# Mutating a minibinder against a DJ-1/PfpI family protein

A tryptophan on a strand is the most distinctive residue of this site on a DJ-1/PfpI family protein from Alicyclobacillaceae. Nearby lie a glycine-bearing loop and a helix mixing leucines with basic residues.

Target sequence, possibly one domain of the protein: MKAALMALEGCSLWQTGQLARVLVKNDWRVRTLTLQGSPIATDGGQRIASDGKLEEAVAMEYNMVLLPGGDYATASVFNAHAMRFLRQADGHNAWIAATGRGVALLAAAGMLGGLRVAVDEPTKTAFPTLFTNMRLVMGKAAVDGNIVTAHATADAEVTEAVAKYVRLLTTL

Starting binder, 71 residues: MKTVEEAFEDILEELIDWLKEKGKNVSEEELKKFIKKLVKEYLPKLESEDERNVLRNVVKVLYRNLVRIAR

Computed backbone of the complex, before any changes:
């Protein structure tokens, strides 16, 4: 089982960090994908290595995508390579867990139309036109199809929901 | 009443418990039948038909992924 961590410049790695730990503890490989295939700086000032370039990544290899938020640039929200990878992962029913501004990237990719979506106020305020064609829920996290959306601060909620799915796969 | 998220989490827990009880001899047909039973149990606990449709779809995606991985 493999998961892609989509690590954009300035991302908040902690938003999906607990989930990544659960995956590794259950013998999943977590691969860090970056736009240029080079290291990126997180919003906590850490430099993290890359396992591959998003443009060249094969979405079919991944059973899950981790898409943390962060105050990363508007251009990153609308990046064509990131949107292509996410659309392809969705087309193969990979689980997609997005938090904070990562939810805006899913919306920009056209993946959230008609779905139940959890988006925090800072993200909705920054991208108000992206959230008009979906069902915004009151809770901090939402599941619809293969997509989990959550507020930036809901890392525990998204981790708990996905951890049950990972335990189910281990029990098989 | 439950949210879709609560119902889905409960279904996951019941599936885990059921698989542990049954062991490795669960057929695809038995799995599908049990999942259908769980969906039928949880649909009345949701507040709207829209929520019921969301739960059906989430569980359909779950089932497809379980079958693919078991192969």
């Amino acid at each position: 089982m493999k998961a892609a961590l989509m690590a954009l410049e300035g991302c908040s790695l902690w938003q999906t960090g607990q989930l990544a730990r659960v995956l590794v503890k259950n013998d999943w490989r977590v691969r860090t994908l970056t736009l240029q295939g080079s290291p990126i700086a997180t919003d906590g000032g850490q430099r993290i290595a890359s396992d591959g370039k998003l443009e060249e990544a094969v979405a079919m290899e991944y059973n899950m995508v981790l898409l943390p938020g962060g105050d990363y640039a508007t251009a990153s929200v609308f990046n064509a390579h990131a949107m292509r990878f996410l659309r392809q992962a969705d087309g193969h029913n990979a689980w997609i867990a997005a938090t904070g501004r990562g939810v805006a990237l899913l919306a920009a990719a056209g993946m959230l139309g008609g779905l139940r979506v959890a988006v925090d106020e800072p993200t909705k305020t920054a991208f108000p036109t992206l959230f008009t064609n979906m069902r915004l829920v009151m809770g901090k996290a939402a599941v619809d199809g293969n997509i989990v959306t959550a507020h930036a601060t809901a890392d525990a909620e998204v981790t708990e929901a996905v951890a049950k799915y990972v335990r189910l796969l281990t029990t098989l | 009443m439950k949210t879709v998220e609560e119902a889905f989490e409960d279904i996951l827990e019941e599936l885990i418990d059921w698989l542990k009880e049954k062991g490795k001899n669960v057929s695809e047909e038995e799995l599908k039948k049990f999942i259908k039973k769980l969906v039928k149990e949880y649909l009345p606990k949701l507040e709207s038909e829209d929520e019921r449709n969301v739960l059906r779809n989430v569980v359909k995606v779950l089932y497809r992924n379980l079958v693919r991985i078991a192969r």

The binder faces the tryptophan, W95, and its surroundings with helices 1 and 3. Every structure and effect described here is computed, and none is measured. Each candidate is made from the running best, initially the starting binder, and compared with it.

## N57H

Q: Binder N57, on helix 3, only grazes the target's D144 and G145. True or false: N57H would boost predicted affinity.

A: False; predicted affinity stays level. Histidine settles against G145, while binder V58 loses touch with D144, perhaps an even trade. N57 stays.

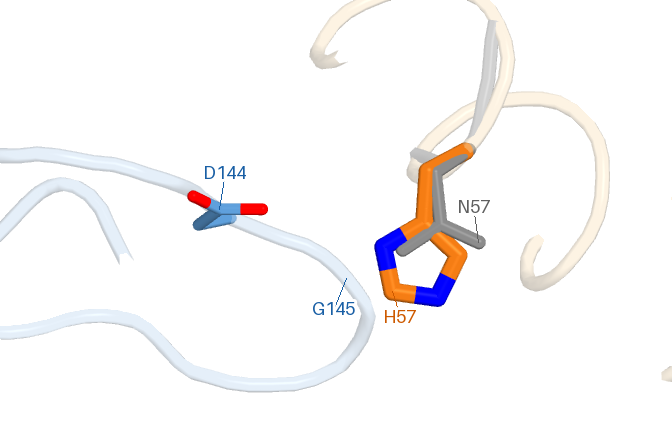
N57H beside target D144 and G145, with the old side chain gray, the new one orange and target residues blue. Here and below, any dashes link polar atoms that lie close in one sampled model; the text goes by what most predictions agree on, which may be fewer bonds.

## V58M

Q: Binder V58, on helix 3, rests against the target's V143, D144 and G145. How would binding shift with V58M?

A: It is predicted to weaken, and the candidate cannot be placed reliably on the target. Methionine may be too long for a spot so near the target's backbone. The mutation is dropped.

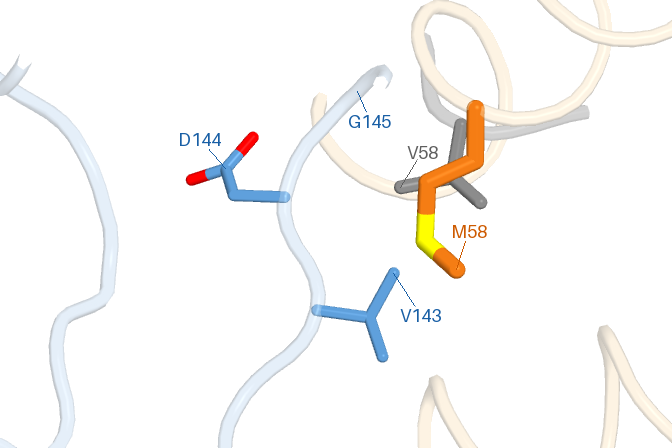
V58M with target V143, D144 and G145.

## L66W

Q: Binder L66, on helix 3, meets the target's L168 and L172. Is predicted binding increased, decreased or unchanged by L66W?

A: Decreased, and sharply. No trustworthy arrangement of the complex emerges. Tryptophan's broad, rigid rings probably cannot fit where leucine nestles among leucines, and L66 stays.

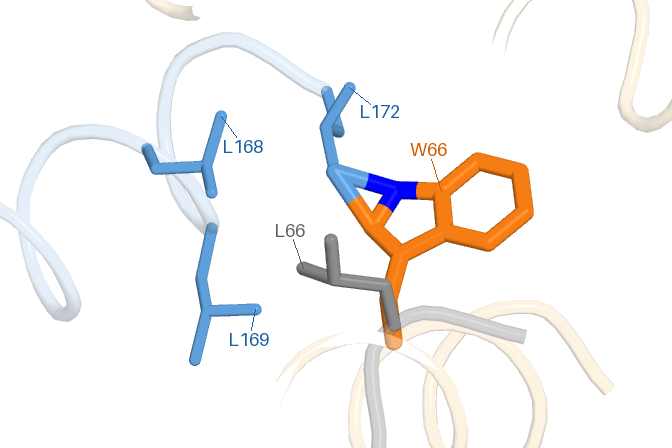
L66W with target L168, L169 and L172.

## L12V

Q: Binder L12, on helix 1, lies against the target's K164. Could you please tell me whether L12V loses or gains predicted affinity?

A: It loses predicted affinity and is set aside. Valine touches K164 and L168, binder V58 trades D144 for W95, and binder N65 hydrogen-bonds to Y165. However, the binder's E9 loses its salt bridge to K164 and its L19 leaves L172. The shorter side chain may change how helix 1 sits.

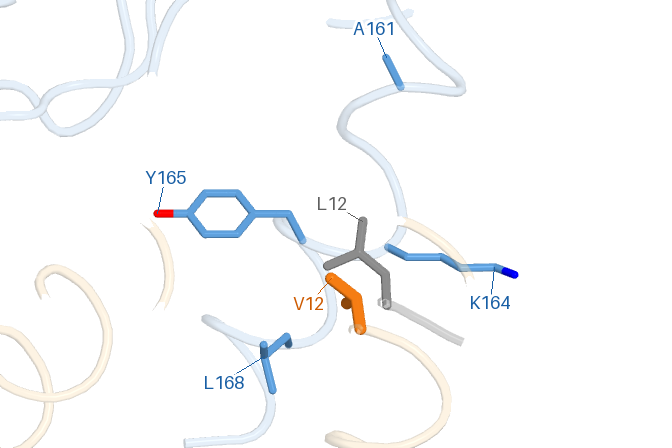
L12V with target A161, K164, Y165 and L168.

## E5D

Q: Binder E5, on helix 1, forms a salt bridge with the target's R116, touches A142 and V143, and hydrogen-bonds to the V143 backbone. True or false: E5D would raise predicted affinity.

A: False; predicted affinity goes down, and the binder's placement becomes uncertain. Aspartate keeps the charge but is one carbon shorter, probably too short to serve both the arginine and the backbone. E5 stays.

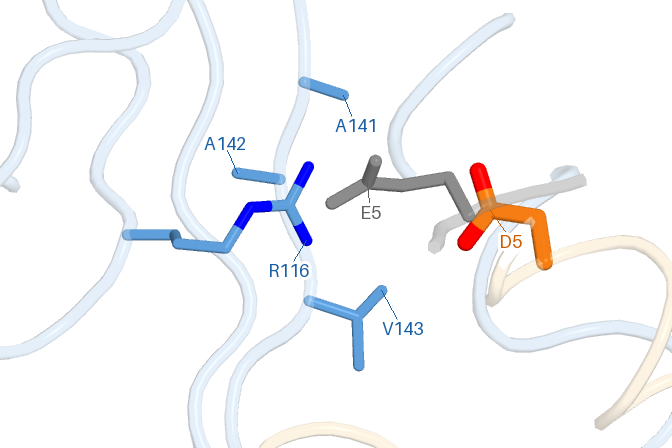
E5D with target R116, A141, A142 and V143.

## L12E

Q: How would binding shift if binder L12, which leans on the target's K164, took on the mutation L12E?

A: It is predicted to weaken greatly, with no dependable model of the complex. Pairing glutamate with lysine sounds attractive, but this position probably needs a nonpolar partner for the lysine's hydrocarbon stem, and burying a charge is costly. L12 stays.

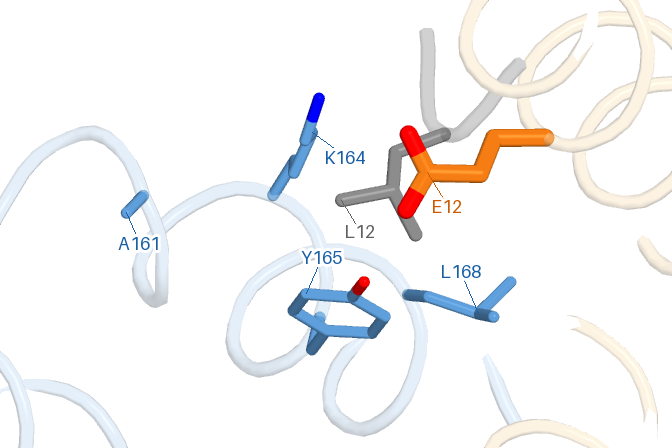
L12E with target A161, K164, Y165 and L168.

## V4Y + E5D

Q: On helix 1, binder V4 touches the target's R116, while E5 engages R116, A142 and V143. Would you class predicted binding with V4Y + E5D as increased, decreased or unchanged?

A: Greatly decreased, and the binder finds no convincing position. The fall exceeds that of E5D alone, suggesting that tyrosine adds harm in this pairing, perhaps by crowding R116. Neither mutation is kept.

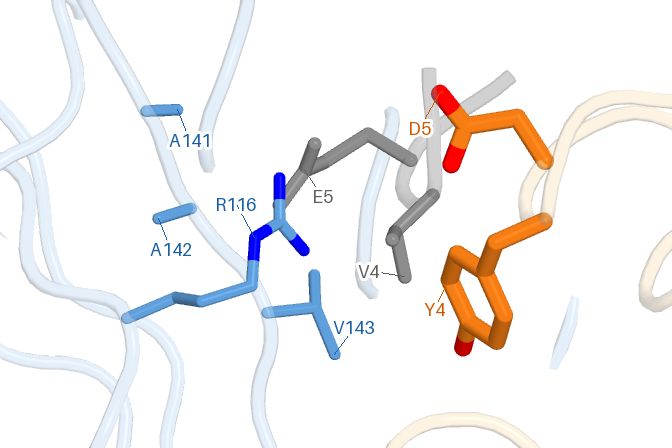
V4Y + E5D with target R116, A141, A142 and V143.

## N57R + A70M

Q: On helix 3, binder N57 just brushes the target's D144 and G145, and A70 has no consistent contact. Does N57R + A70M lose or gain predicted affinity?

A: It gains a great deal of predicted affinity and becomes the running best. R57 forms a salt bridge with D144, while the binder's M70 and I69 both reach the target's L172. Charge pairing and added nonpolar contact are both plausible causes, and neither mutation is tested alone.

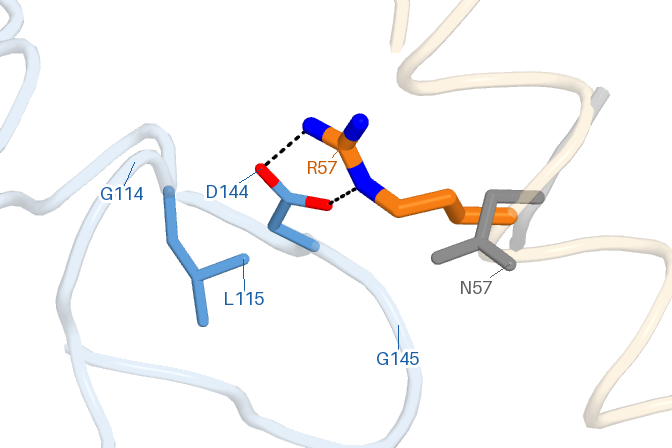
N57R with target G114, L115, D144 and G145.

## I69T

Q: Binder I69, late in helix 3, touches the target's M1, L169 and L172. True or false: I69T would boost predicted affinity.

A: False; predicted affinity holds steady. Threonine gives up M1 but still meets both leucines, so the M1 contact seems dispensable. I69 is retained.

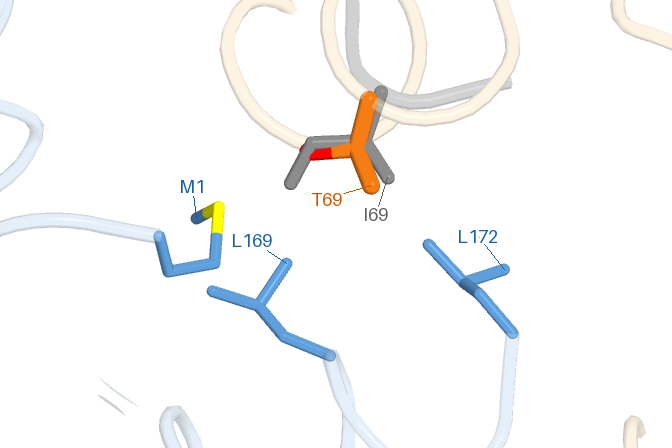
I69T with target M1, L169 and L172.

## V58T

Q: Binder V58 sits against the target's V143, D144 and G145. What would V58T do to binding?

A: Binding is predicted to strengthen, and this candidate becomes the running best. Threonine touches G145 and hydrogen-bonds to its backbone. Elsewhere, binder F8 gains contact with V143 and binder E9 eases away from K164. Unlike methionine, threonine keeps valine's size, and its hydroxyl likely suits the exposed loop backbone.

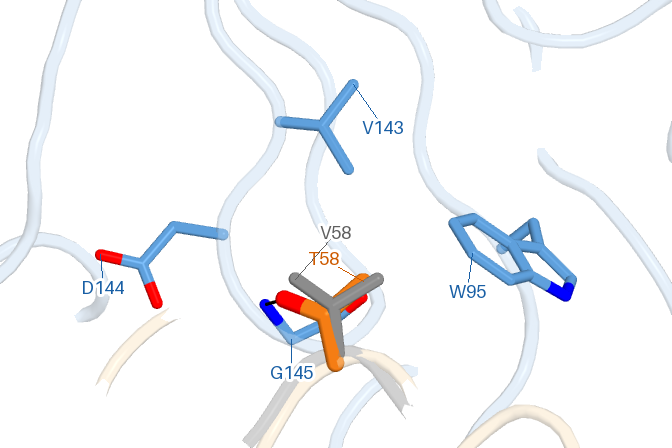
V58T with target W95, V143, D144 and G145.

## V4E

Q: Binder V4 rests on the target's R116. Is the predicted effect of V4E increased, decreased or unchanged binding?

A: Decreased. E4 forms a salt bridge with R116, and binder E13 gains one with K164. But binder E5 loses its own R116 bridge, its A142 contact and its hydrogen bond to the V143 backbone. The new glutamate appears to displace a better-placed neighbor, so V4 stays.

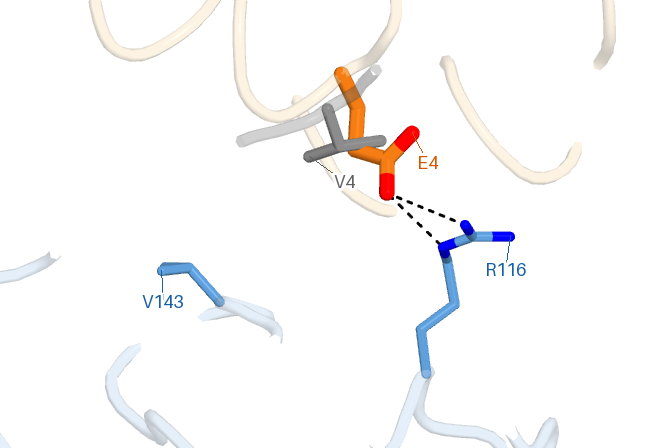
V4E with target R116 and V143.

## I16V

Q: Binder I16, on helix 1, contacts the target's R167 and L168. I'd be grateful to know whether I16V loses or gains affinity.

A: Neither gain nor loss is predicted. Valine keeps L168 and lets go of R167, while the binder's E9 and E13 move against K164, possibly compensating. The running best keeps I16.

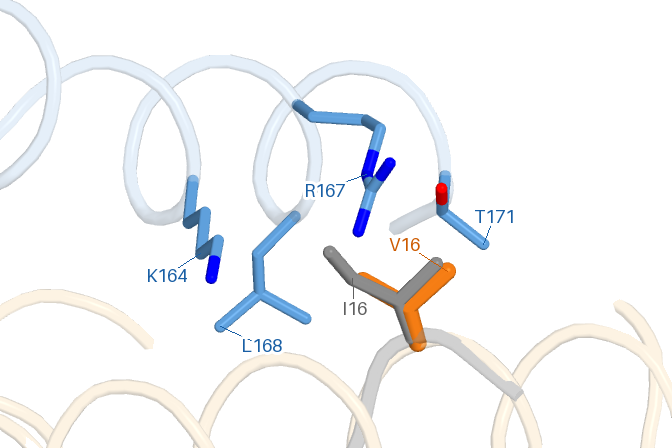
I16V with target K164, R167, L168 and T171.

## V54A

Q: Binder V54, on helix 3, touches the target's R116 and D144. True or false: V54A would improve predicted affinity.

A: True, predicted affinity goes up, and V54A joins the running best. Alanine keeps the same partners. Binder R57 now reaches L115, and the target's K164 gains contact with E9 and a salt bridge with E13, although binder M70 leaves L172. The smaller side chain may let the binder settle more comfortably.

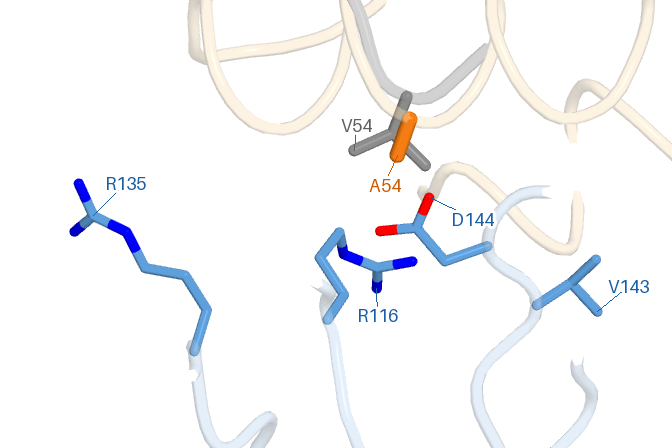
V54A with target R116, R135, V143 and D144.

## E9R

Q: Binder E9, on helix 1, lies against the target's K164 and forms a salt bridge with it. How would binding shift with E9R?

A: It is predicted not to shift. Arginine still touches K164 but now meets the target's E160 in a salt bridge. With opposite charges side by side on the target, either sign apparently finds a partner. E9 stays.

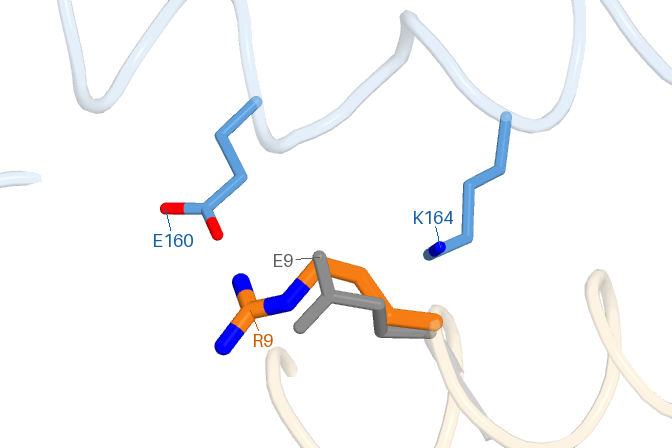
E9R with target E160 and K164.

## L12M + L19F

Q: On helix 1, binder L12 now touches the target's K164 and Y165, and L19 touches L168 and L172. How would you classify predicted binding with L12M + L19F: increased, decreased or unchanged?

A: Unchanged. Both replacements keep their predecessors' partners, while binder I16 gains T171 and binder E9 loses its contact and salt bridge with K164. These nonpolar swaps seem tolerated together, though opposing effects could cancel. Neither is carried forward.

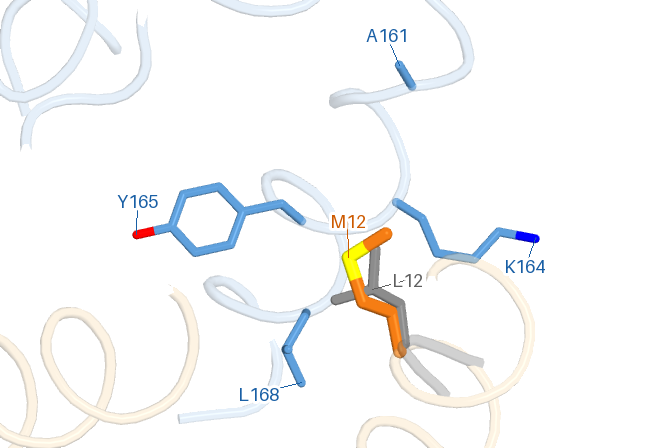
L12M with target A161, K164, Y165 and L168.

## E5R + L12Y

Q: Binder E5 engages the target's R116, A142 and V143, and L12 meets K164 and Y165. Would E5R + L12Y lose or gain affinity?

A: It is predicted to lose affinity and is discarded. R5 abandons the glutamate's partners for a salt bridge with the target's E160, and Y12 adds L168. Binder D50 pairs with R116 and L62 touches L168, but the binder's V4, F8 and E9 lose contact with R116, W95 and K164, respectively. Losing the E5 network is a plausible cause, though tyrosine's bulk may share the blame.

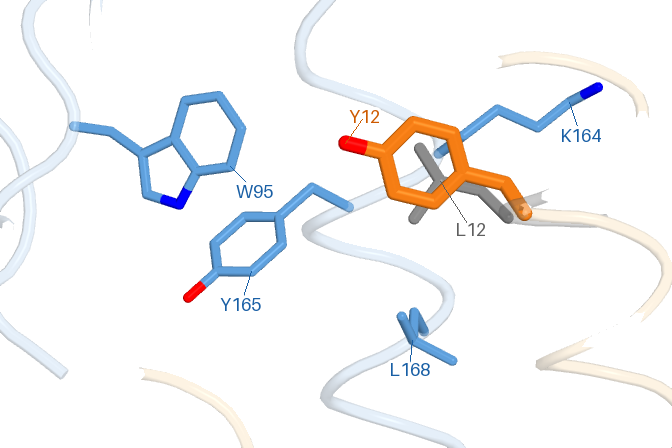
L12Y with target W95, K164, Y165 and L168.

## L19N

Q: Binder L19 rests against the target's L168 and L172. True or false: L19N would boost predicted affinity.

A: False; predicted affinity stays level. Asparagine turns to the target's T171, hydrogen-bonding to its side chain and backbone, and binder E13 moves against K164. These contacts may offset the lost nonpolar ones. L19 stays.

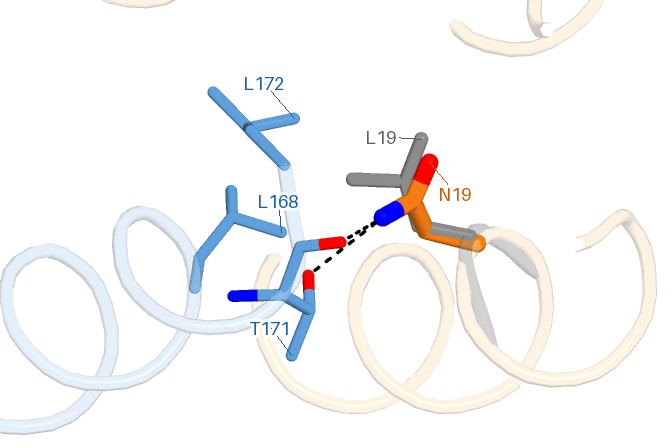
L19N with target L168, T171 and L172.

## V54A + N57R + V58T + A70M

The best design overall carries these four mutations, all on helix 3. It is predicted to bind far better than the start, and its interface is modelled with confidence.

Final sequence: MKTVEEAFEDILEELIDWLKEKGKNVSEEELKKFIKKLVKEYLPKLESEDERNALRRTVKVLYRNLVRIMR

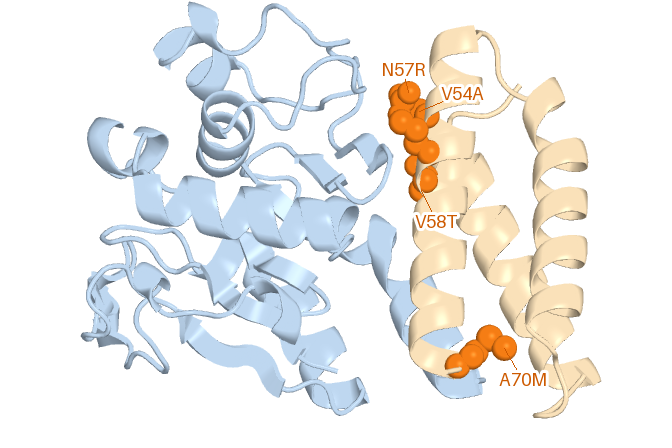
The final complex, with the target pale blue, the binder pale orange and side chains that differ from the start as orange spheres.

## What this target wants from a binder

On helix 1, the predictions favor glutamate at binder position 5, long enough to reach both the target's R116 and the V143 backbone, with valine beside it at 4. Position 12 suits leucine, or perhaps methionine, against K164 and Y165. Binder F8 covers W95, and E13 pairs with K164 and R167, though neither is varied.

On helix 3, they favor small side chains facing the target's V143 to G145 stretch: alanine at 54 and hydrogen-bonding threonine at 58. Arginine at 57 pairs with D144, but its predicted benefit is seen only together with M70. Leucine at 66 suits the target's L168. Binder positions 9, 16, 19 and 69 tolerate the substitutions tried.

The predictions discourage bulk at binder positions 58 and 66, and probably 4. They also disfavor valine or glutamate at 12, a shorter acid at 5, and any new salt bridge that costs E5 its hold on the target.